Side-chain requirements for a minibinder against a Kordiimonadales cysteine dioxygenase family protein

The starting design is a 69-residue minibinder modelled against a cysteine dioxygenase family protein from Kordiimonadales. Structures and outcomes alike come from computation, so no statement about binding here rests on an experiment.

Target sequence: MPRDTIFLQTSLSDFIVRLTAALDADGSTPKDTVAALMRDMIDEIDLAPHLTSPANDCGYSRNIVHTDPKGRFSVLAIEWLPGAMTAIHGHRAWGCVGVAEGTIGCDMFELVNEETHQVRLSDFIEAGKGAIAAVDPKPCGIHRLYNRGTSRAVTLHVYGIDLSTDPCCINVPYHF

Starting binder sequence: MSFQIIGPLARAYVEPDDRRPDGPWYRITFEYADGRTLAVYTPSAERLDEILARFRRERARAERRARRR

Folding the sequences together gives this model.
Amino acid sequence: MPRDTIFLQTSLSDFIVRLTAALDADGSTPKDTVAALMRDMIDEIDLAPHLTSPANDCGYSRNIVHTDPKGRFSVLAIEWLPGAMTAIHGHRAWGCVGVAEGTIGCDMFELVNEETHQVRLSDFIEAGKGAIAAVDPKPCGIHRLYNRGTSRAVTLHVYGIDLSTDPCCINVPYHF
Amino acid sequence: MSFQIIGPLARAYVEPDDRRPDGPWYRITFEYADGRTLAVYTPSAERLDEILARFRRERARAERRARRR
Repeated sequence: MPRDTIFLQTSLSDFIVRLTAALDADGSTPKDTVAALMRDMIDEIDLAPHLTSPANDCGYSRNIVHTDPKGRFSVLAIEWLPGAMTAIHGHRAWGCVGVAEGTIGCDMFELVNEETHQVRLSDFIEAGKGAIAAVDPKPCGIHRLYNRGTSRAVTLHVYGIDLSTDPCCINVPYHF
Repeated sequence: MSFQIIGPLARAYVEPDDRRPDGPWYRITFEYADGRTLAVYTPSAERLDEILARFRRERARAERRARRR
């Protein structure tokens, strides 16, 4: 490593430090604390260096940026190619999403039958750069994210779990 | 789950949207002073009123936070 290069603290590393400190101190509502911090910093965070994984067959890539050593949360960057779309899904842990680049569509669903995981479309959103959402665990927060634009989109995610131990936590399936 | 943008709002307006075959939808567009946008699509006037009321509350909260800084 060249010693004549000054390593600047990145806004992303600062976000992770502040996130960790806030969660060390917060005993009540981690999701809302995270969403507030994300709202404050989303404009200055640069995710481009972390977009290293190839897109999957659905047109998006999940890039793990940081895993909390205490297992409380995971930080991810997702790159969405034009046409990318997730399945309809819920989470078993809380989540926060911030739009760093482009526009993300989000279909939101109401539960029709909890036992069969049947849902119906309620509303949908086109969320531009700087938009922040917090997601509650199932049976709330059932959604589908997508990029219907002509350029890529990039999102920052924080999930209240160590995804290496439960990668399906954020992909609980639902259907029409 | 809802997306929010915090900042000065330039305009908000409602219009019909029929681009999807499962419509019709009401489209609420929020345009922010720095050019950012958020659009919410809902099938009913009741939901429209709920969405607008939530937006007003979040804007008021953001304005109070900005004045304290």

The binder's third strand runs alongside target residues F124 to G128, joined to them by backbone hydrogen bonds. Its N-terminal loop lies against a largely nonpolar target surface around A131 to A133, while binder R20, R36 and R47 form salt bridges with target D107, D43 and D123, respectively. Every edit is made in the binder, and each mutant is compared with the template, meaning the best design so far.

1. Changing F to M at position 3 and Q to M at position 4 gives a poorer predicted binder. In the N-terminal loop, M3 keeps much of the phenylalanine's packing but no longer reaches target V97 and C106. M4 retains the backbone hydrogen bond to target I132 and adds contact with target R39. Less complete filling of the nonpolar patch may be responsible, although the two edits cannot be separated.

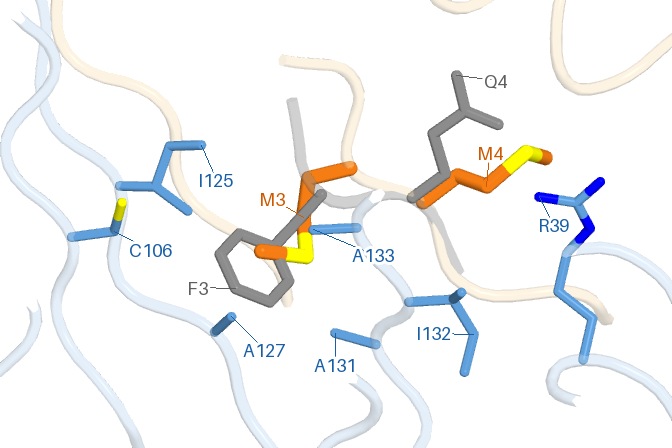
F to M at position 3 and Q to M at position 4, with old side chains in gray, new ones in orange and target residues, including R39, C106, I125 and I132, in blue. Each close-up shows one of several predicted models, with close polar atoms joined by dashes; the discussion ignores those that don't recur across predictions.

2. With F to E at position 3, the mutant is a far poorer predicted binder. The template's ring rests on target V97, C106, I125, A127 and A131 to A133, whereas the mutant cannot be placed on the target with confidence. Burying a carboxylate among these uncharged residues is probably too costly.

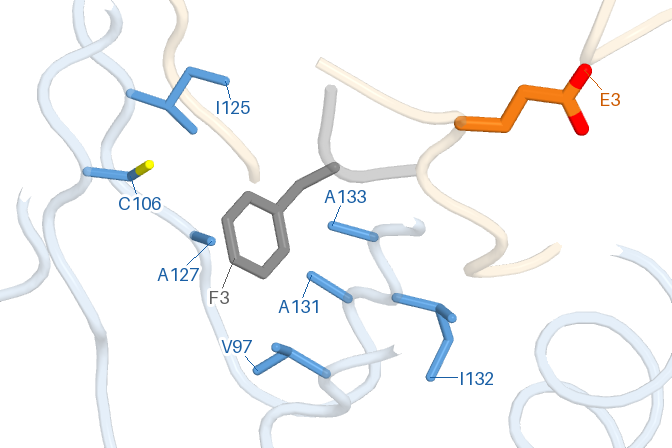
F to E at position 3, laid onto the earlier design's pose, with target V97, C106, I125, A127 and A131 to A133.

3. The edit Y to M at position 41 yields a better predicted binder. This third-strand residue keeps its backbone hydrogen bond to target F124 and its packing against target F124 and E126. It gives up the tyrosine's hydrogen bond to E126 but now touches target I125, suggesting that a flexible nonpolar chain fits this stretch more closely. The mutant becomes the template.

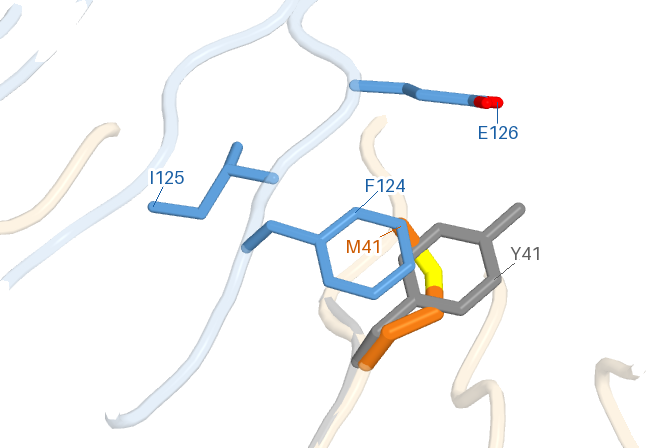
Y to M at position 41, beside target F124, I125 and E126.

4. A poorer predicted binder results from R to S at position 19 with R to E at position 20. These loop arginines form salt bridges with target E126 and D107, respectively, and both bridges disappear. E20 still lies against target F124, which S19 only grazes. Placing a negative charge near target D107 may add to the cost.

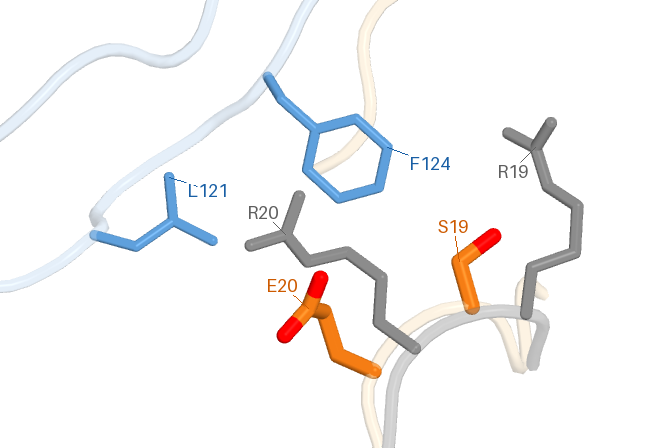
R to S at position 19 and R to E at position 20, with the old binder laid onto the new pose near target L121 and F124.

5. Together, D to E at position 22 and W to H at position 25 make a better predicted binder. The longer E22 reaches from its loop to rest on target L121, which aspartate scarcely meets. On the second strand, H25 loses tryptophan's packing with target L121 and S122, keeps that with F124, and hydrogen bonds to the S122 backbone. Binder P43 also settles against target S122. Either edit could account for the gain, and both enter the template.

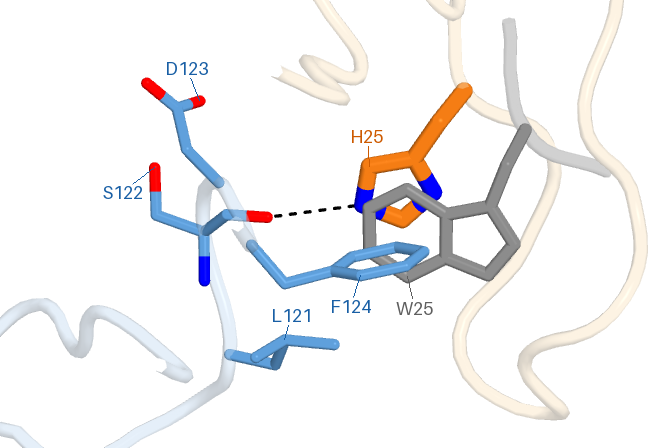
W to H at position 25, with target L121, S122, D123 and F124.

6. After I to P at position 6, the mutant is neither a better nor a poorer predicted binder to any clear degree. Proline lies against target R39 as isoleucine does, so this loop position appears to tolerate a shorter, more rigid residue. The template keeps isoleucine.

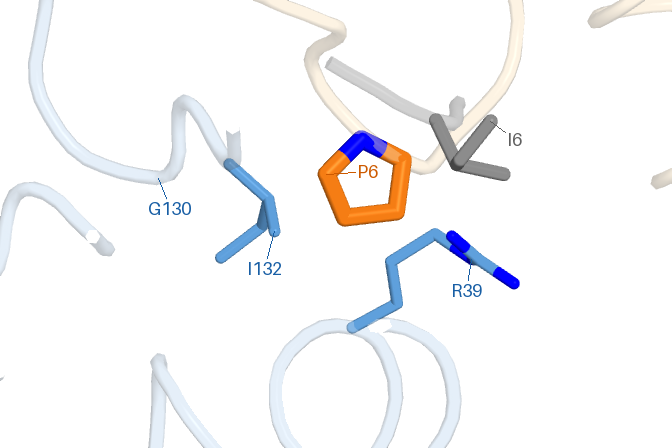
I to P at position 6, near target R39, G130 and I132.

7. Combining I to S at position 6 with R to H at position 36 produces a poorer predicted binder. S6 makes only glancing contact with target R39. On the third strand, H36 stays against target K129 but lacks the arginine's salt bridge to target D43. The N-terminal loop also rearranges, gaining a backbone hydrogen bond to target A134 while binder F3 loses target I132. Either the missing bridge or the altered loop could explain the decline.

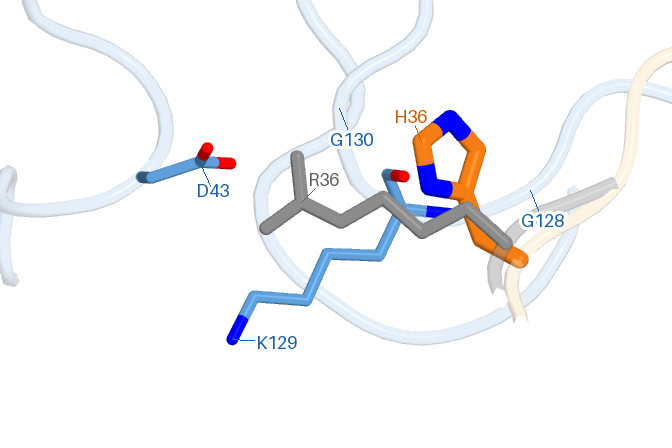
R to H at position 36, with target D43, G128, K129 and G130.

8. The mutant carrying E to D at position 22 and R to Q at position 36 is a far poorer predicted binder. D22 largely withdraws from target L121, and binder H25 and P43 lose their contacts with target S122. Q36 offers target D43 a neutral hydrogen bond in place of a salt bridge. Two separate regions are disturbed, so the loss cannot be assigned to one edit.

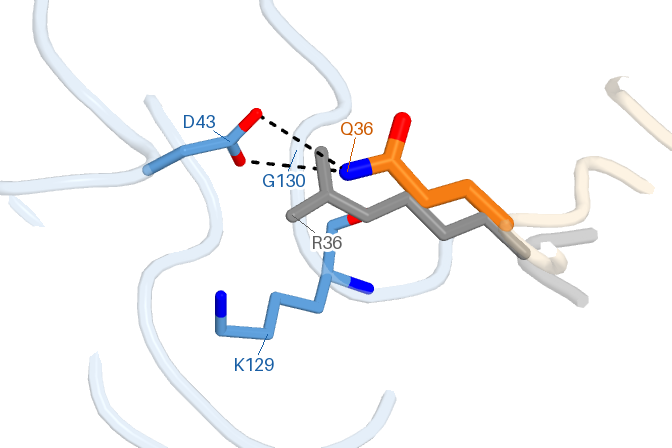
R to Q at position 36, with target D43, K129 and G130.

9. On its own, R to Y at position 20 gives a far poorer predicted binder. Tyrosine keeps contact with target F124 but loses both the packing on target L121 and the salt bridge to target D107. Binder R19 and H25 also lose their polar links to the target. Arginine thus appears well suited here, despite the positive charges of nearby target R144 and R148.

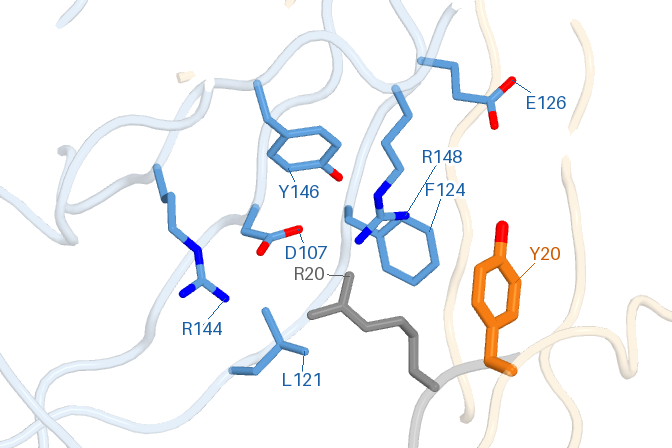
R to Y at position 20, among target D107, L121, F124, E126, R144, Y146 and R148.

10. Pairing R to H at position 36 with M to K at position 41 leaves a far poorer predicted binder. No reliable pose emerges, so the new contacts are unknown. The edits remove the arginine that pairs with target D43 and put a charge where methionine covers target F124 and I125. Disturbing both ends of the third strand may be more than the interface can absorb.

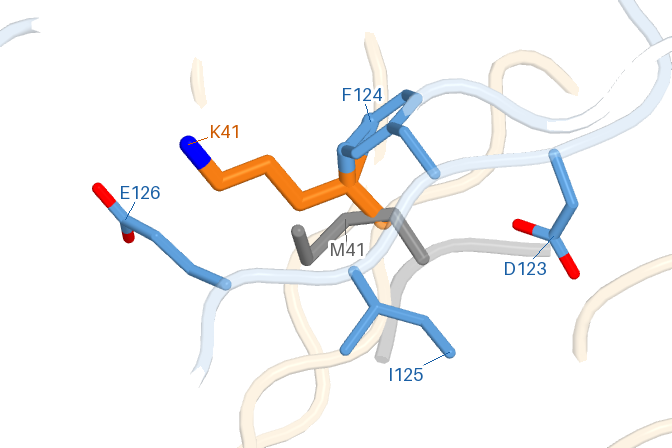
M to K at position 41, with target D123, F124, I125 and E126.

11. Replacing R with I at position 20 makes the mutant a far poorer predicted binder. Isoleucine touches target F124 but cannot pair with target D107, and the contacts of binder E22, H25 and P43 around target L121 and S122 fall away. Glutamate, tyrosine and isoleucine all preserve the F124 contact, which suggests that packing there is insufficient without arginine's reach and charge.

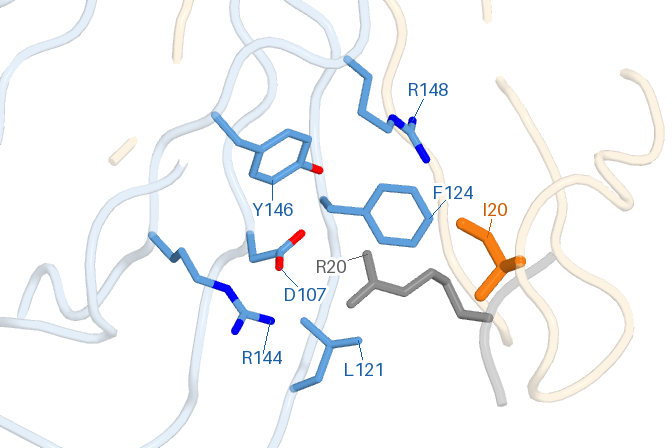
R to I at position 20, among target D107, L121, F124, R144, Y146 and R148.

12. Introducing F to R at position 3 and I to A at position 6 gives a far poorer predicted binder. Neither new residue holds a stable contact, and binder M1 comes away from target V135 and H143. A charge in place of the ring plausibly dislodges the loop from the nonpolar patch, though the smaller A6 may contribute.

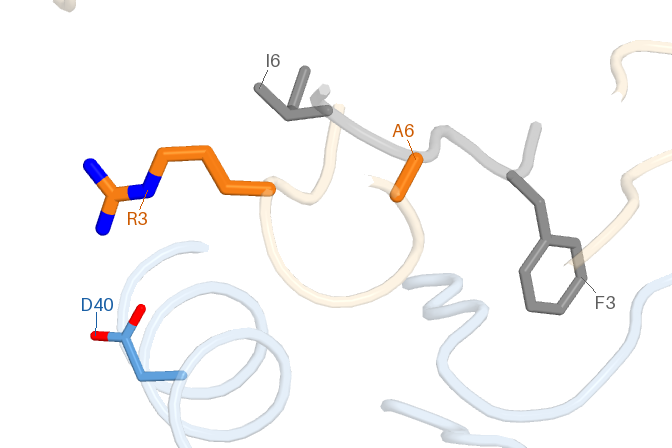
F to R at position 3 and I to A at position 6, with the old binder laid onto the new pose and target D40 shown.

13. With Q to Y at position 4 and R to E at position 54, predicted binding is essentially unchanged. Position 4 bonds to target I132 through its backbone, which tyrosine supplies just as glutamine does. Position 54, in the binder's helix, has no lasting target contact with either charge. Neither edit is retained.

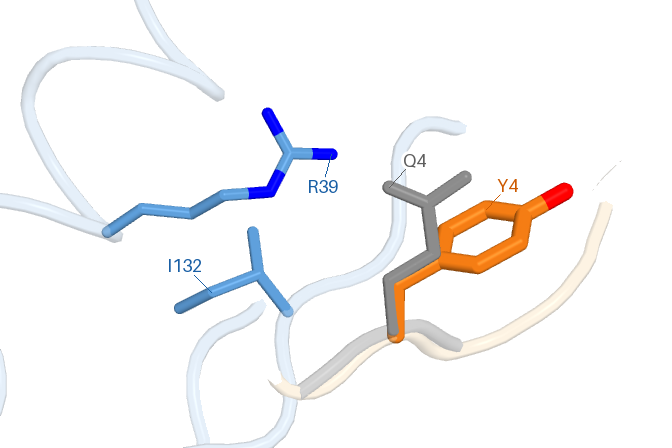
Q to Y at position 4, near target R39 and I132.

14. A far poorer predicted binder follows from T to P at position 42. Threonine, at the end of the third strand, hydrogen bonds to target D123, which proline hardly touches. Binder E22 and H25 also lose their hold on target L121 and S122. Proline has neither a hydroxyl nor a backbone NH to donate, and its ring may distort the end of the strand.

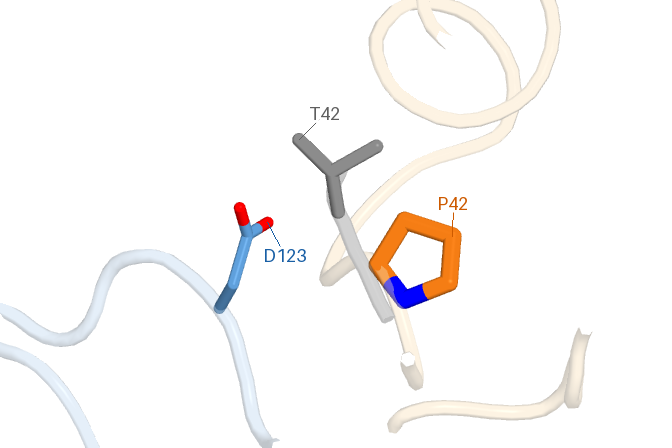
T to P at position 42, beside target D123.

15. The edits F to T at position 3 and R to A at position 27 create a far poorer predicted binder. Its placement on the target is too uncertain to read. Threonine is probably too small and polar to replace the ring, while alanine removes a second-strand salt bridge to target E126. Their separate costs remain unknown.

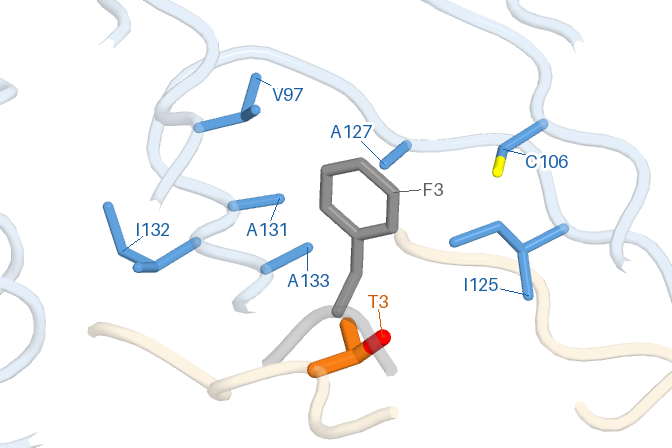
F to T at position 3, with target V97, C106, I125, A127 and A131 to A133.

16. Made alone, R to S at position 19 leaves an equally good predicted binder, or nearly so. The salt bridge to target E126 is lost and serine merely brushes target F124, while binder R20 gains a hydrogen bond to target Y146. The bridge therefore seems dispensable, perhaps because binder R27 also pairs with E126. This points to position 20 as the likelier cause of the decline in mutant 4, although that used an earlier template. The template keeps R19.

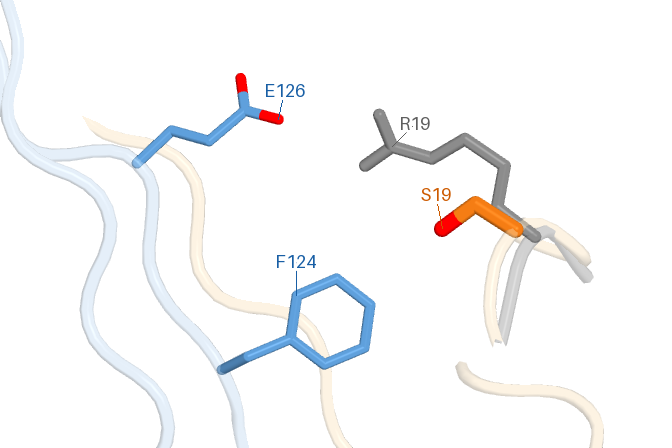
R to S at position 19, near target F124 and E126.

17. When L changes to R at position 38, the result is a far poorer predicted binder. Leucine in the third strand packs against target A127, whereas arginine only skims A127 and E126. Binder R19 also loses its salt bridge to target E126. A long, charged side chain seems ill suited to this small nonpolar contact beside the paired backbones.

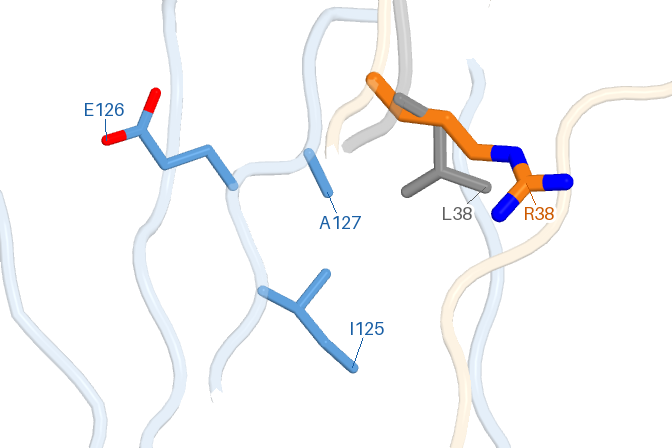
L to R at position 38, with target I125, E126 and A127.

18. Exchanging I for Q at position 6 has little effect on predicted binding. Glutamine lies against target R39, as isoleucine and proline do, so this contact apparently does not require a hydrophobic residue. The template is unchanged.

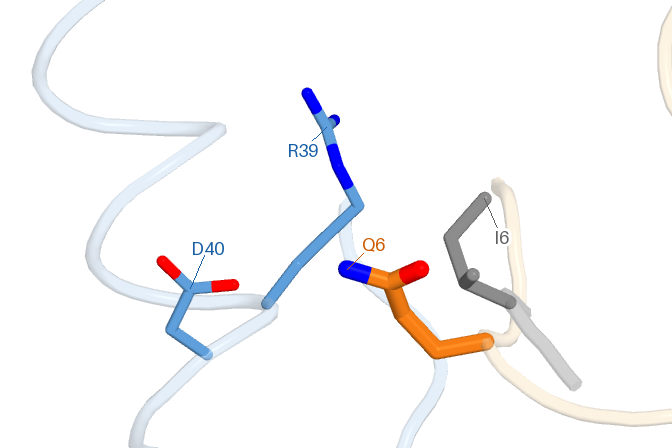
I to Q at position 6, near target R39 and D40.

The best design overall is mutant 5, which carries Y to M at position 41, D to E at position 22 and W to H at position 25. It is a far better predicted binder than the starting design, and its interface is modelled with confidence.

Final binder sequence: MSFQIIGPLARAYVEPDDRRPEGPHYRITFEYADGRTLAVMTPSAERLDEILARFRRERARAERRARRR

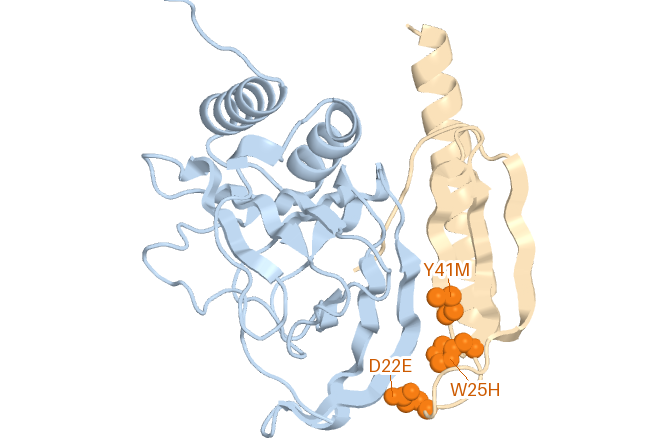
The final complex, with the target in pale blue, the binder in pale orange and side chains that differ from the start as orange spheres.

For this target, the predictions favor a binder strand paired with target F124 to G128, carrying leucine at position 38, methionine rather than tyrosine at 41, and a hydrogen-bonding threonine at 42 facing target D123. On one side, they favor a large aromatic residue at binder position 3 to cover the patch around target V97, C106 and I125. On the other, they favor arginine at position 20 for target D107, with E22 and H25 as a pair against target L121 and S122. Arginine at position 36 also appears useful for target D43, although it is only ever changed alongside another residue. Binder positions 4, 6, 19 and 54 accept some variation without predicted gain. The predictions argue against charged or small polar residues at position 3, a charge at 38 and possibly 41, proline at 42, and giving up the arginine at 20.